# Editing a helical minibinder against a Nocardioides AMIN domain-containing protein

A phenylalanine on a β-strand marked the site studied on this AMIN domain-containing protein from Nocardioides. Nonpolar residues surrounded its ring, and the adjoining loop carried an arginine and an aspartate.

Target sequence: MTMLQAATEDRIAIHTVKNPAAGQLVEIGAGNRLDVKFTHGLTSSWEVVTRPVNLVPLAVGRASFSFLAFRTDVPVQELVLRRSSGETRTLRVVTQP

Starting binder sequence: SSEEEEEEEEERRRLRRALRAALRLLRRQLAELAEAGPSASERMIENVLENMEIVRQIRRRLQ

The 63-residue binder began with its two helices laid across target Phe70, the second also meeting target Arg71 and Asp73. Structures and outcomes alike were computed rather than measured, each effect coming from a comparison of predicted interfaces. Every design made one edit to the best binder so far, called the template, and was judged against it.

## 1. Tryptophan in place of Asn51

With tryptophan in place of Asn51, in the binder's second helix, the design was far less likely to bind, by the model. The asparagine had rested against target Phe70 and Arg71 and hydrogen-bonded to the Arg71 backbone. The variant could not be placed reliably, probably because a bulky indole could neither fit that space nor reproduce the bond.

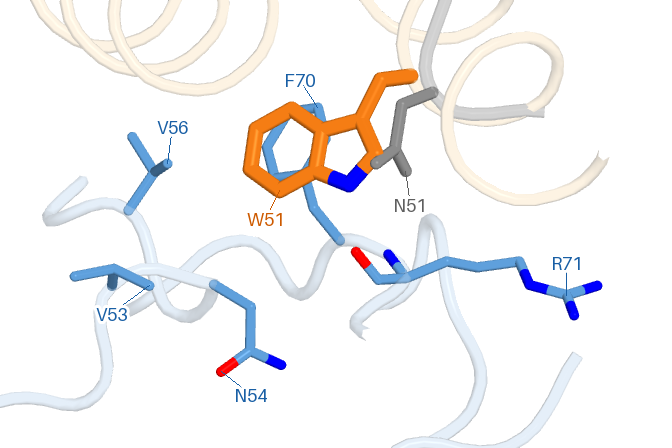
Tryptophan (orange) in place of binder Asn51 (gray), overlaid on the template's pose, with target Val53, Asn54, Val56, Phe70 and Arg71 in blue. These views use one predicted model apiece and draw its polar contacts as dashes; the text goes by what most predictions agree on, which may be fewer bonds.

## 2. Serine in place of Glu6

Serine in place of Glu6, early in the binder's first helix, was computed to be neutral. Neither side chain made a consistent contact with the target, which may explain why removing the charge mattered so little. The template was retained.

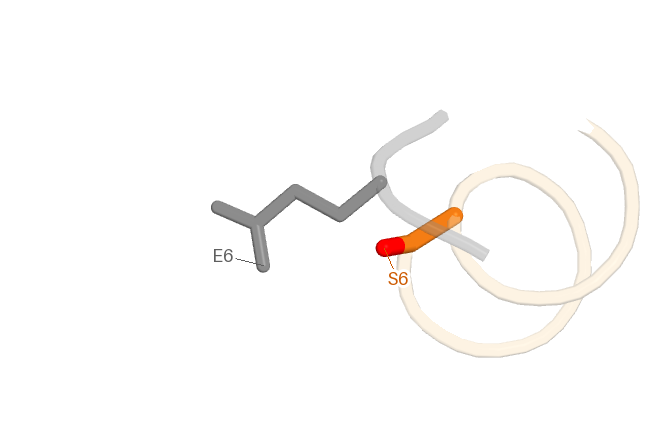
Serine in place of binder Glu6, with no target residue near enough to be drawn.

## 3. Leucine in place of Glu50

Leucine in place of Glu50, in the binder's second helix, was computed to be highly unfavorable. Leucine still lay against target Arg71 but could not form the glutamate's salt bridge. Binder Glu46 paired with Arg71 instead, and its apparent failure to compensate suggested that the location of the negative charge mattered.

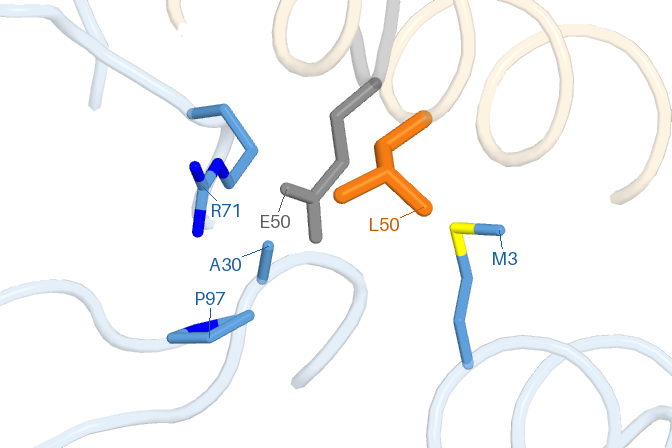
Leucine in place of binder Glu50, beside target Met3, Ala30, Arg71 and Pro97.

## 4. Leucine in place of Ala22

By the model, leucine in place of Ala22 in the first helix made the binder much less likely to bind. Both residues touched target Phe70, so the contacts alone did not explain the result. Possibly the helix passed so close to the ring that only a small side chain fitted comfortably.

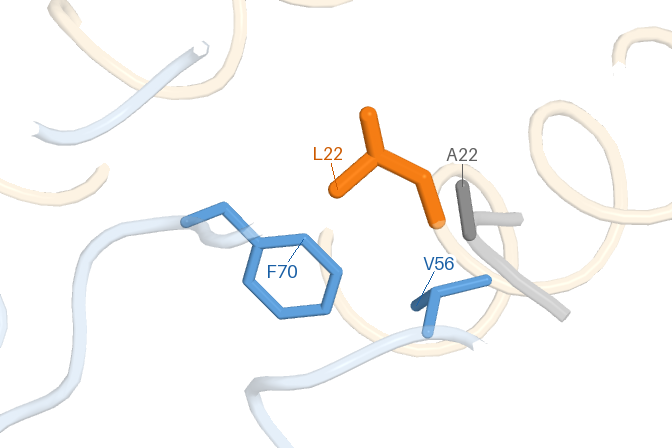
Leucine in place of binder Ala22, with target Val56 and Phe70.

## 5. Tryptophan in place of Arg14

Tryptophan in place of Arg14, in the binder's first helix, was computed to be strongly unfavorable. The arginine had lain against target Ala59, whereas the tryptophan met neighboring Leu58. A rigid ring may have followed this strand less well than a long, flexible side chain.

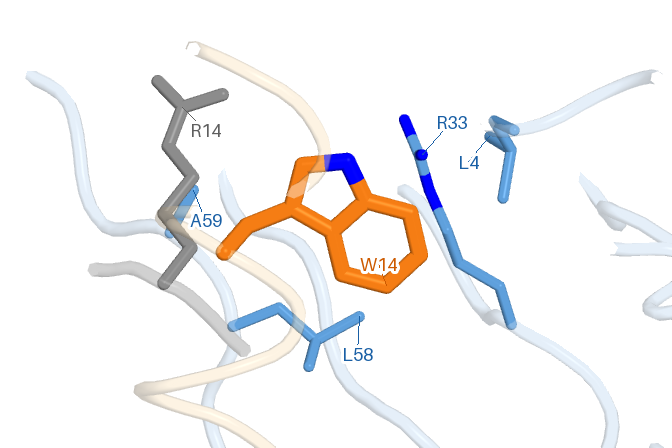
Tryptophan in place of binder Arg14, near target Leu4, Arg33, Leu58 and Ala59.

## 6. Glutamine in place of Leu25

The design carrying glutamine in place of Leu25, in the first helix, was far less likely to bind, according to the model. The leucine had made a nonpolar contact with target Phe70, and without it no dependable binding arrangement emerged. An amide is costly to bury without hydrogen-bond partners and probably suited the ring poorly.

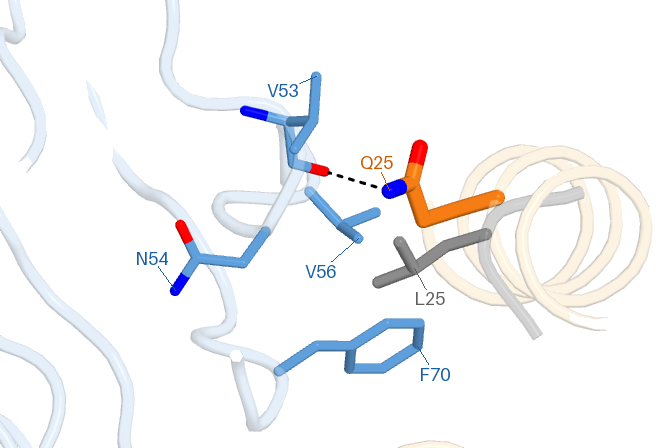
Glutamine in place of binder Leu25, with target Val53, Asn54, Val56 and Phe70.

## 7. Alanine in place of Val55

Alanine in place of Val55, in the binder's second helix, was computed to be unfavorable. Either residue only grazed target Phe70, but contacts changed elsewhere. The salt bridge with target Arg71 passed from binder Glu50 to Glu46, and binder Ile54 reached target Leu68. The valine may therefore have helped indirectly, by setting how the helix sat.

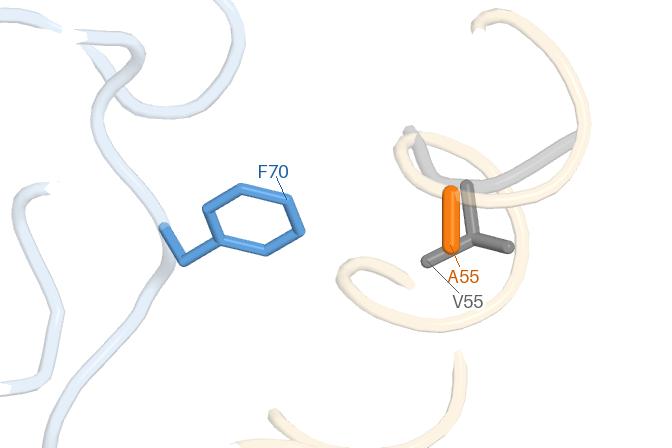
Alanine in place of binder Val55, next to target Phe70.

## 8. Asparagine in place of Leu25

Asparagine in place of Leu25, in the binder's first helix, had a large unfavorable computed effect. As with glutamine, the model found no trustworthy placement for the binder. That amides of both lengths fared alike pointed to a need for nonpolar surface against target Phe70, although asparagine's weak tendency to form helices may have added to the cost.

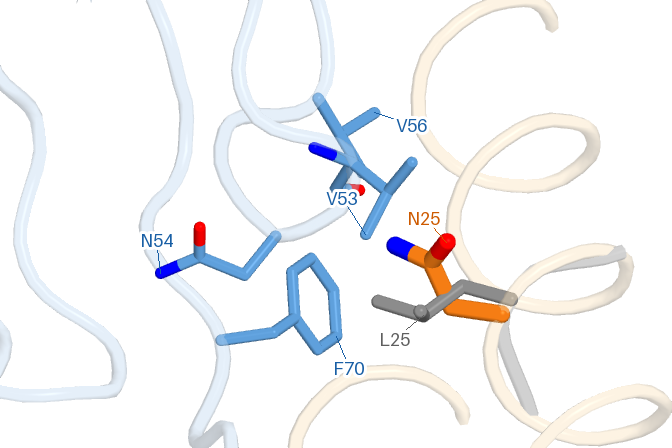
Asparagine in place of binder Leu25, overlaid on the template's pose, with target Val53, Asn54, Val56 and Phe70.

## 9. Lysine in place of Gln63

With lysine in place of Gln63, the binder was about as likely to bind as the template, by the model. This C-terminal residue lay beyond the second helix and held no persistent target contact in either form, so the added charge presumably found no partner. The edit was not kept.

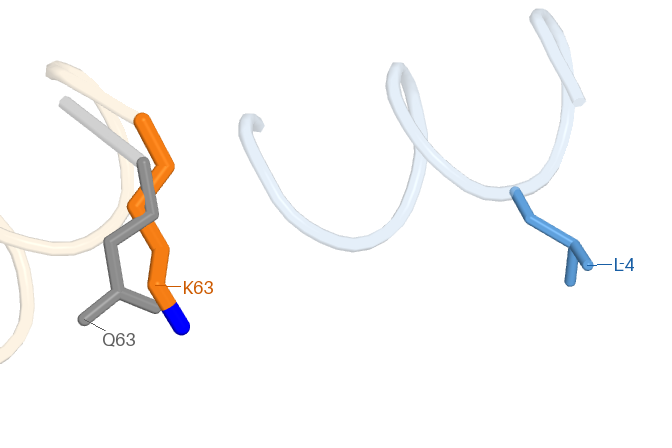
Lysine in place of binder Gln63, shown with target Leu4.

## 10. Valine in place of Ala22

Valine in place of Ala22, in the binder's first helix, was computed to be very unfavorable. It touched target Val56 as well as Phe70, while binder Val55 and Ile58 gained contacts with target Phe70 and Ile12, respectively. However, binder Leu25 left Phe70, Gln29 lost its hydrogen bond to the target Arg71 backbone, and binder Arg43 no longer lay near Arg71. Together with the leucine result, this suggested that extra bulk at position 22 disturbed a close fit.

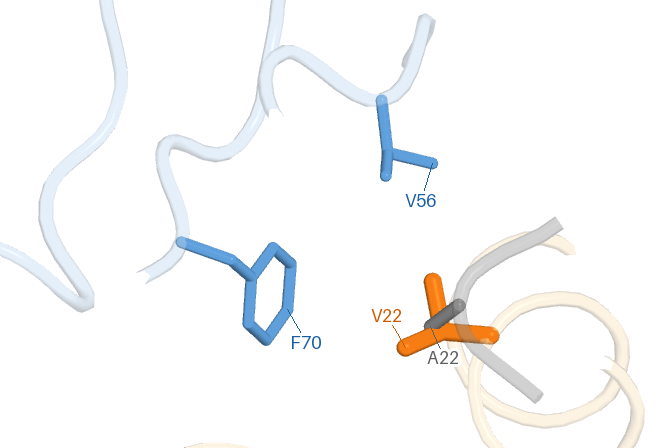
Valine in place of binder Ala22, beside target Val56 and Phe70.

## 11. Tyrosine in place of Arg14

Tyrosine in place of Arg14 left the binder much less likely to bind, by the model. The arginine had linked the first helix to target Ala59, but the variant's position on the target was too uncertain to assign contacts. As with tryptophan, an aromatic ring seemed ill suited to this spot.

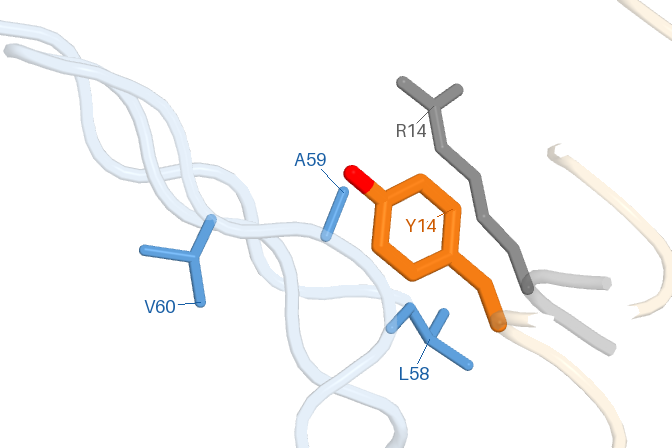
Tyrosine in place of binder Arg14, with target Leu58, Ala59 and Val60.

## 12. Methionine in place of Ile54

Methionine in place of Ile54, in the binder's second helix, was computed to be unfavorable. It kept the contacts with target Gly31 and Phe70 but exchanged Ala30 for Leu68, and the binder shifted. Binder Ile58 and Arg61 lost target Leu68 and Ile12, respectively, while binder Leu25 gained target Asn54. Like charges separated at binder Arg43 and target Arg71 but met at binder Arg24 and target Arg51. Isoleucine's branched shape may have seated the helix better than flexible methionine did.

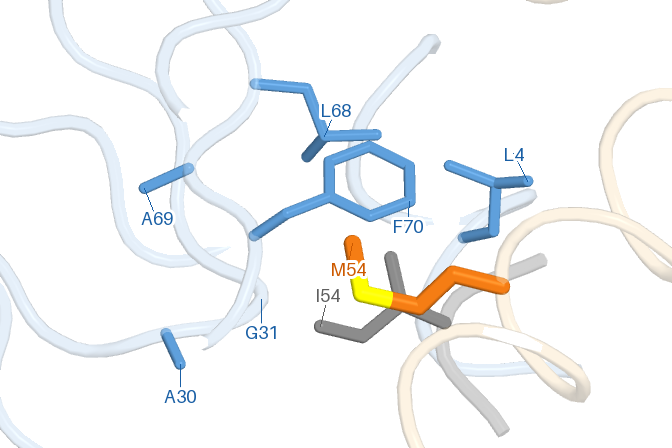
Methionine in place of binder Ile54, among target Ala30, Gly31, Leu68 and Phe70.

## 13. Valine in place of Ile54

By the model, a binder with valine in place of Ile54 was far less likely to bind. One carbon smaller, valine still met target Gly31 and Phe70 but missed Ala30, and the salt bridge from binder Glu50 to target Arg71 disappeared. Both replacements at this position lost Ala30, suggesting that isoleucine's reach and shape each mattered.

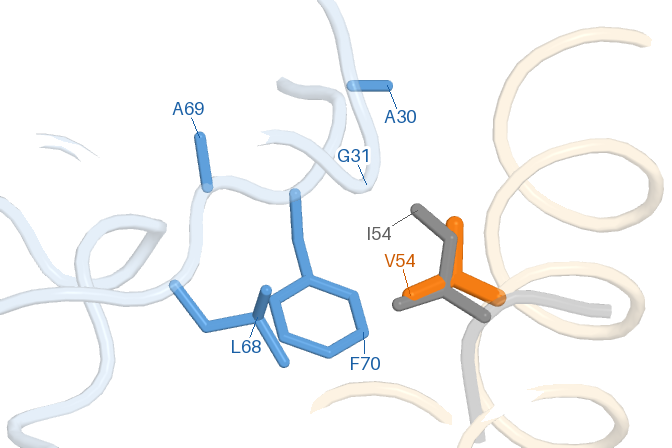
Valine in place of binder Ile54, with target Ala30, Gly31, Leu68, Ala69 and Phe70.

## 14. Glutamine in place of Arg43

Glutamine in place of Arg43, in the binder's second helix, was computed to be favorable. The arginine had touched target Asp73 but also held its positive charge near target Arg71. Neutral glutamine only brushed Arg71, and binder Glu50 gained a contact with target Pro97. Relief of charge repulsion probably outweighed the loss of Asp73. This design became the template.

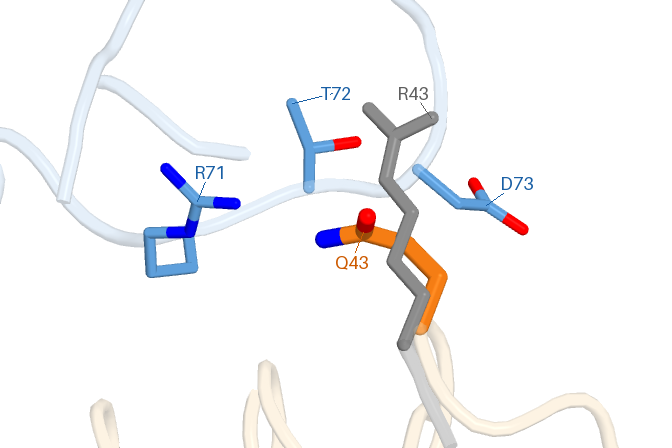
Glutamine in place of binder Arg43, near target Arg71, Thr72 and Asp73.

## 15. Proline in place of Glu50

Proline in place of Glu50 made the binder far less likely to bind than the new template, by the model. Contact with target Arg71 survived, but the salt bridge and the contact with target Pro97 did not, while binder Ile54 picked up target Leu68. As with leucine, the missing charge was a likely cause, and proline may also have distorted the second helix.

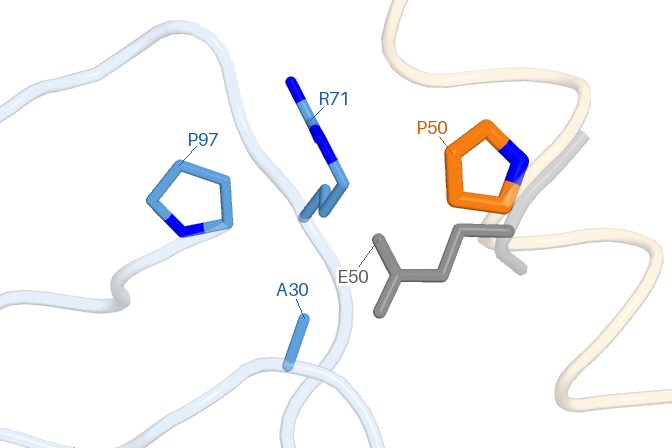
Proline in place of binder Glu50, with target Ala30, Arg71 and Pro97.

## 16. Phenylalanine in place of Arg61

Phenylalanine in place of Arg61, late in the binder's second helix, was computed to be roughly neutral. The ring did not maintain the arginine's contact with target Ile12, and binder Ala21 and Ile58 parted from target Val56 and Leu68, respectively. These contacts apparently contributed little. The template stayed as it was.

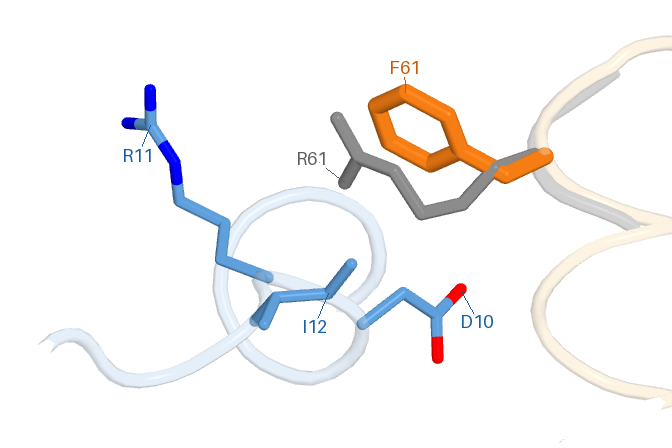
Phenylalanine in place of binder Arg61, near target Asp10, Arg11 and Ile12.

## 17. Arginine in place of Gln29

Arginine in place of Gln29, in the binder's first helix, was computed to be strongly unfavorable. The glutamine had hydrogen-bonded to the backbone of target Arg71, and the variant settled into no reliable pose. The longer side chain may have overshot that bond while bringing a positive charge toward the target's arginine.

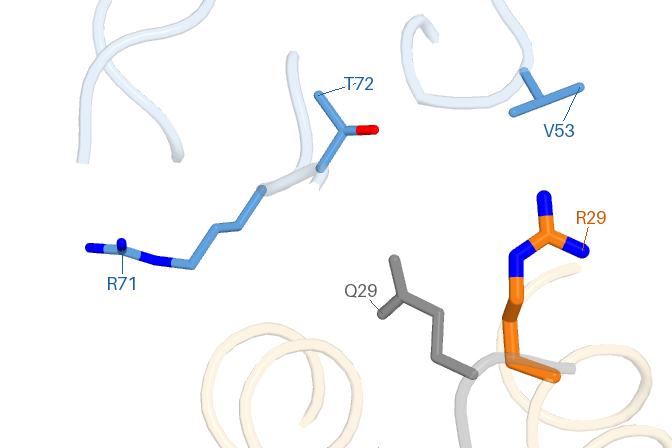
Arginine in place of binder Gln29, with target Val53, Arg71 and Thr72.

## 18. Glutamate in place of Arg14

With glutamate in place of Arg14, the binder was less likely to bind, by the model. In this template the arginine reached from the first helix to both target Leu58 and Ala59, and glutamate kept only Leu58. No replacement had shown a dependable contact with Ala59, so arginine's reach may have mattered, though a role for its charge could not be excluded.

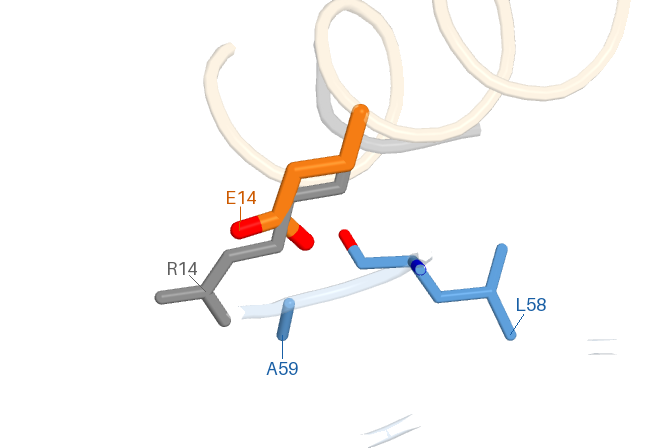
Glutamate in place of binder Arg14, beside target Leu58 and Ala59.

## 19. Arginine in place of Gln57

With arginine in place of Gln57, in the second helix, the binder was more likely to bind, by the model. The glutamine had only skimmed target Asp10, while the arginine lightly touched target Glu9, Asp10, Ala30 and Gly31. Such faint contacts did not establish a cause, but attraction to the acidic residues was plausible. The edit was kept.

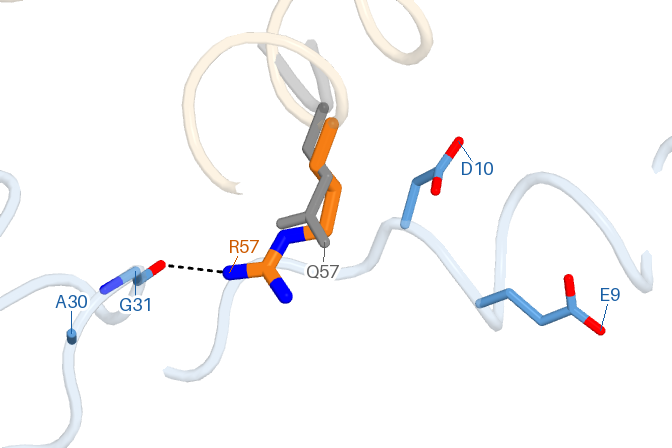
Arginine in place of binder Gln57, with target Glu9, Asp10, Ala30 and Gly31.

## The final design and the target's preferences

Design 19 was the best overall, combining glutamine in place of Arg43 with arginine in place of Gln57. By the model, it was far more likely to bind than the starting binder.

Final binder sequence: SSEEEEEEEEERRRLRRALRAALRLLRRQLAELAEAGPSASEQMIENVLENMEIVRRIRRRLQ

Its interface was predicted with confidence and preserved the core around target Phe70 and Arg71. Contacts absent at the start included a salt bridge from binder Arg60 to target Asp10, a hydrogen bond from binder Asn47 to the target Thr72 backbone, and packing of binder Leu15 and Leu25 against target Leu58 and Val53, respectively.

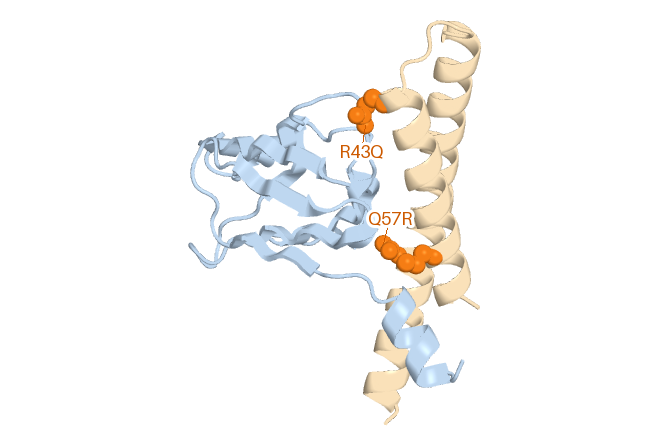
The final complex, with the target in pale blue, the binder in pale orange and the edited side chains, Gln43 and Arg57, as orange spheres.

Around target Phe70, the predictions favored a closely fitted nonpolar binder surface: small alanine at 22, leucine at 25 and isoleucine at 54, supported by valine at 55. At target Arg71, they favored the amides of binder Gln29 and Asn51 for backbone hydrogen bonds and Glu50 for a salt bridge. Binder Asn47 also bonded to this loop but was never varied.

Toward the edges, the model preferred neutral glutamine at binder position 43 near target Arg71, arginine at 57 near target Glu9 and Asp10, and arginine at 14 against target Ala59. The binder changes it disfavored were added bulk at 22 or 51, polar amides at 25, reshaping or trimming at 54 or 55, aromatic or acidic residues at 14, loss of the acid at 50, and arginine close to target Arg71.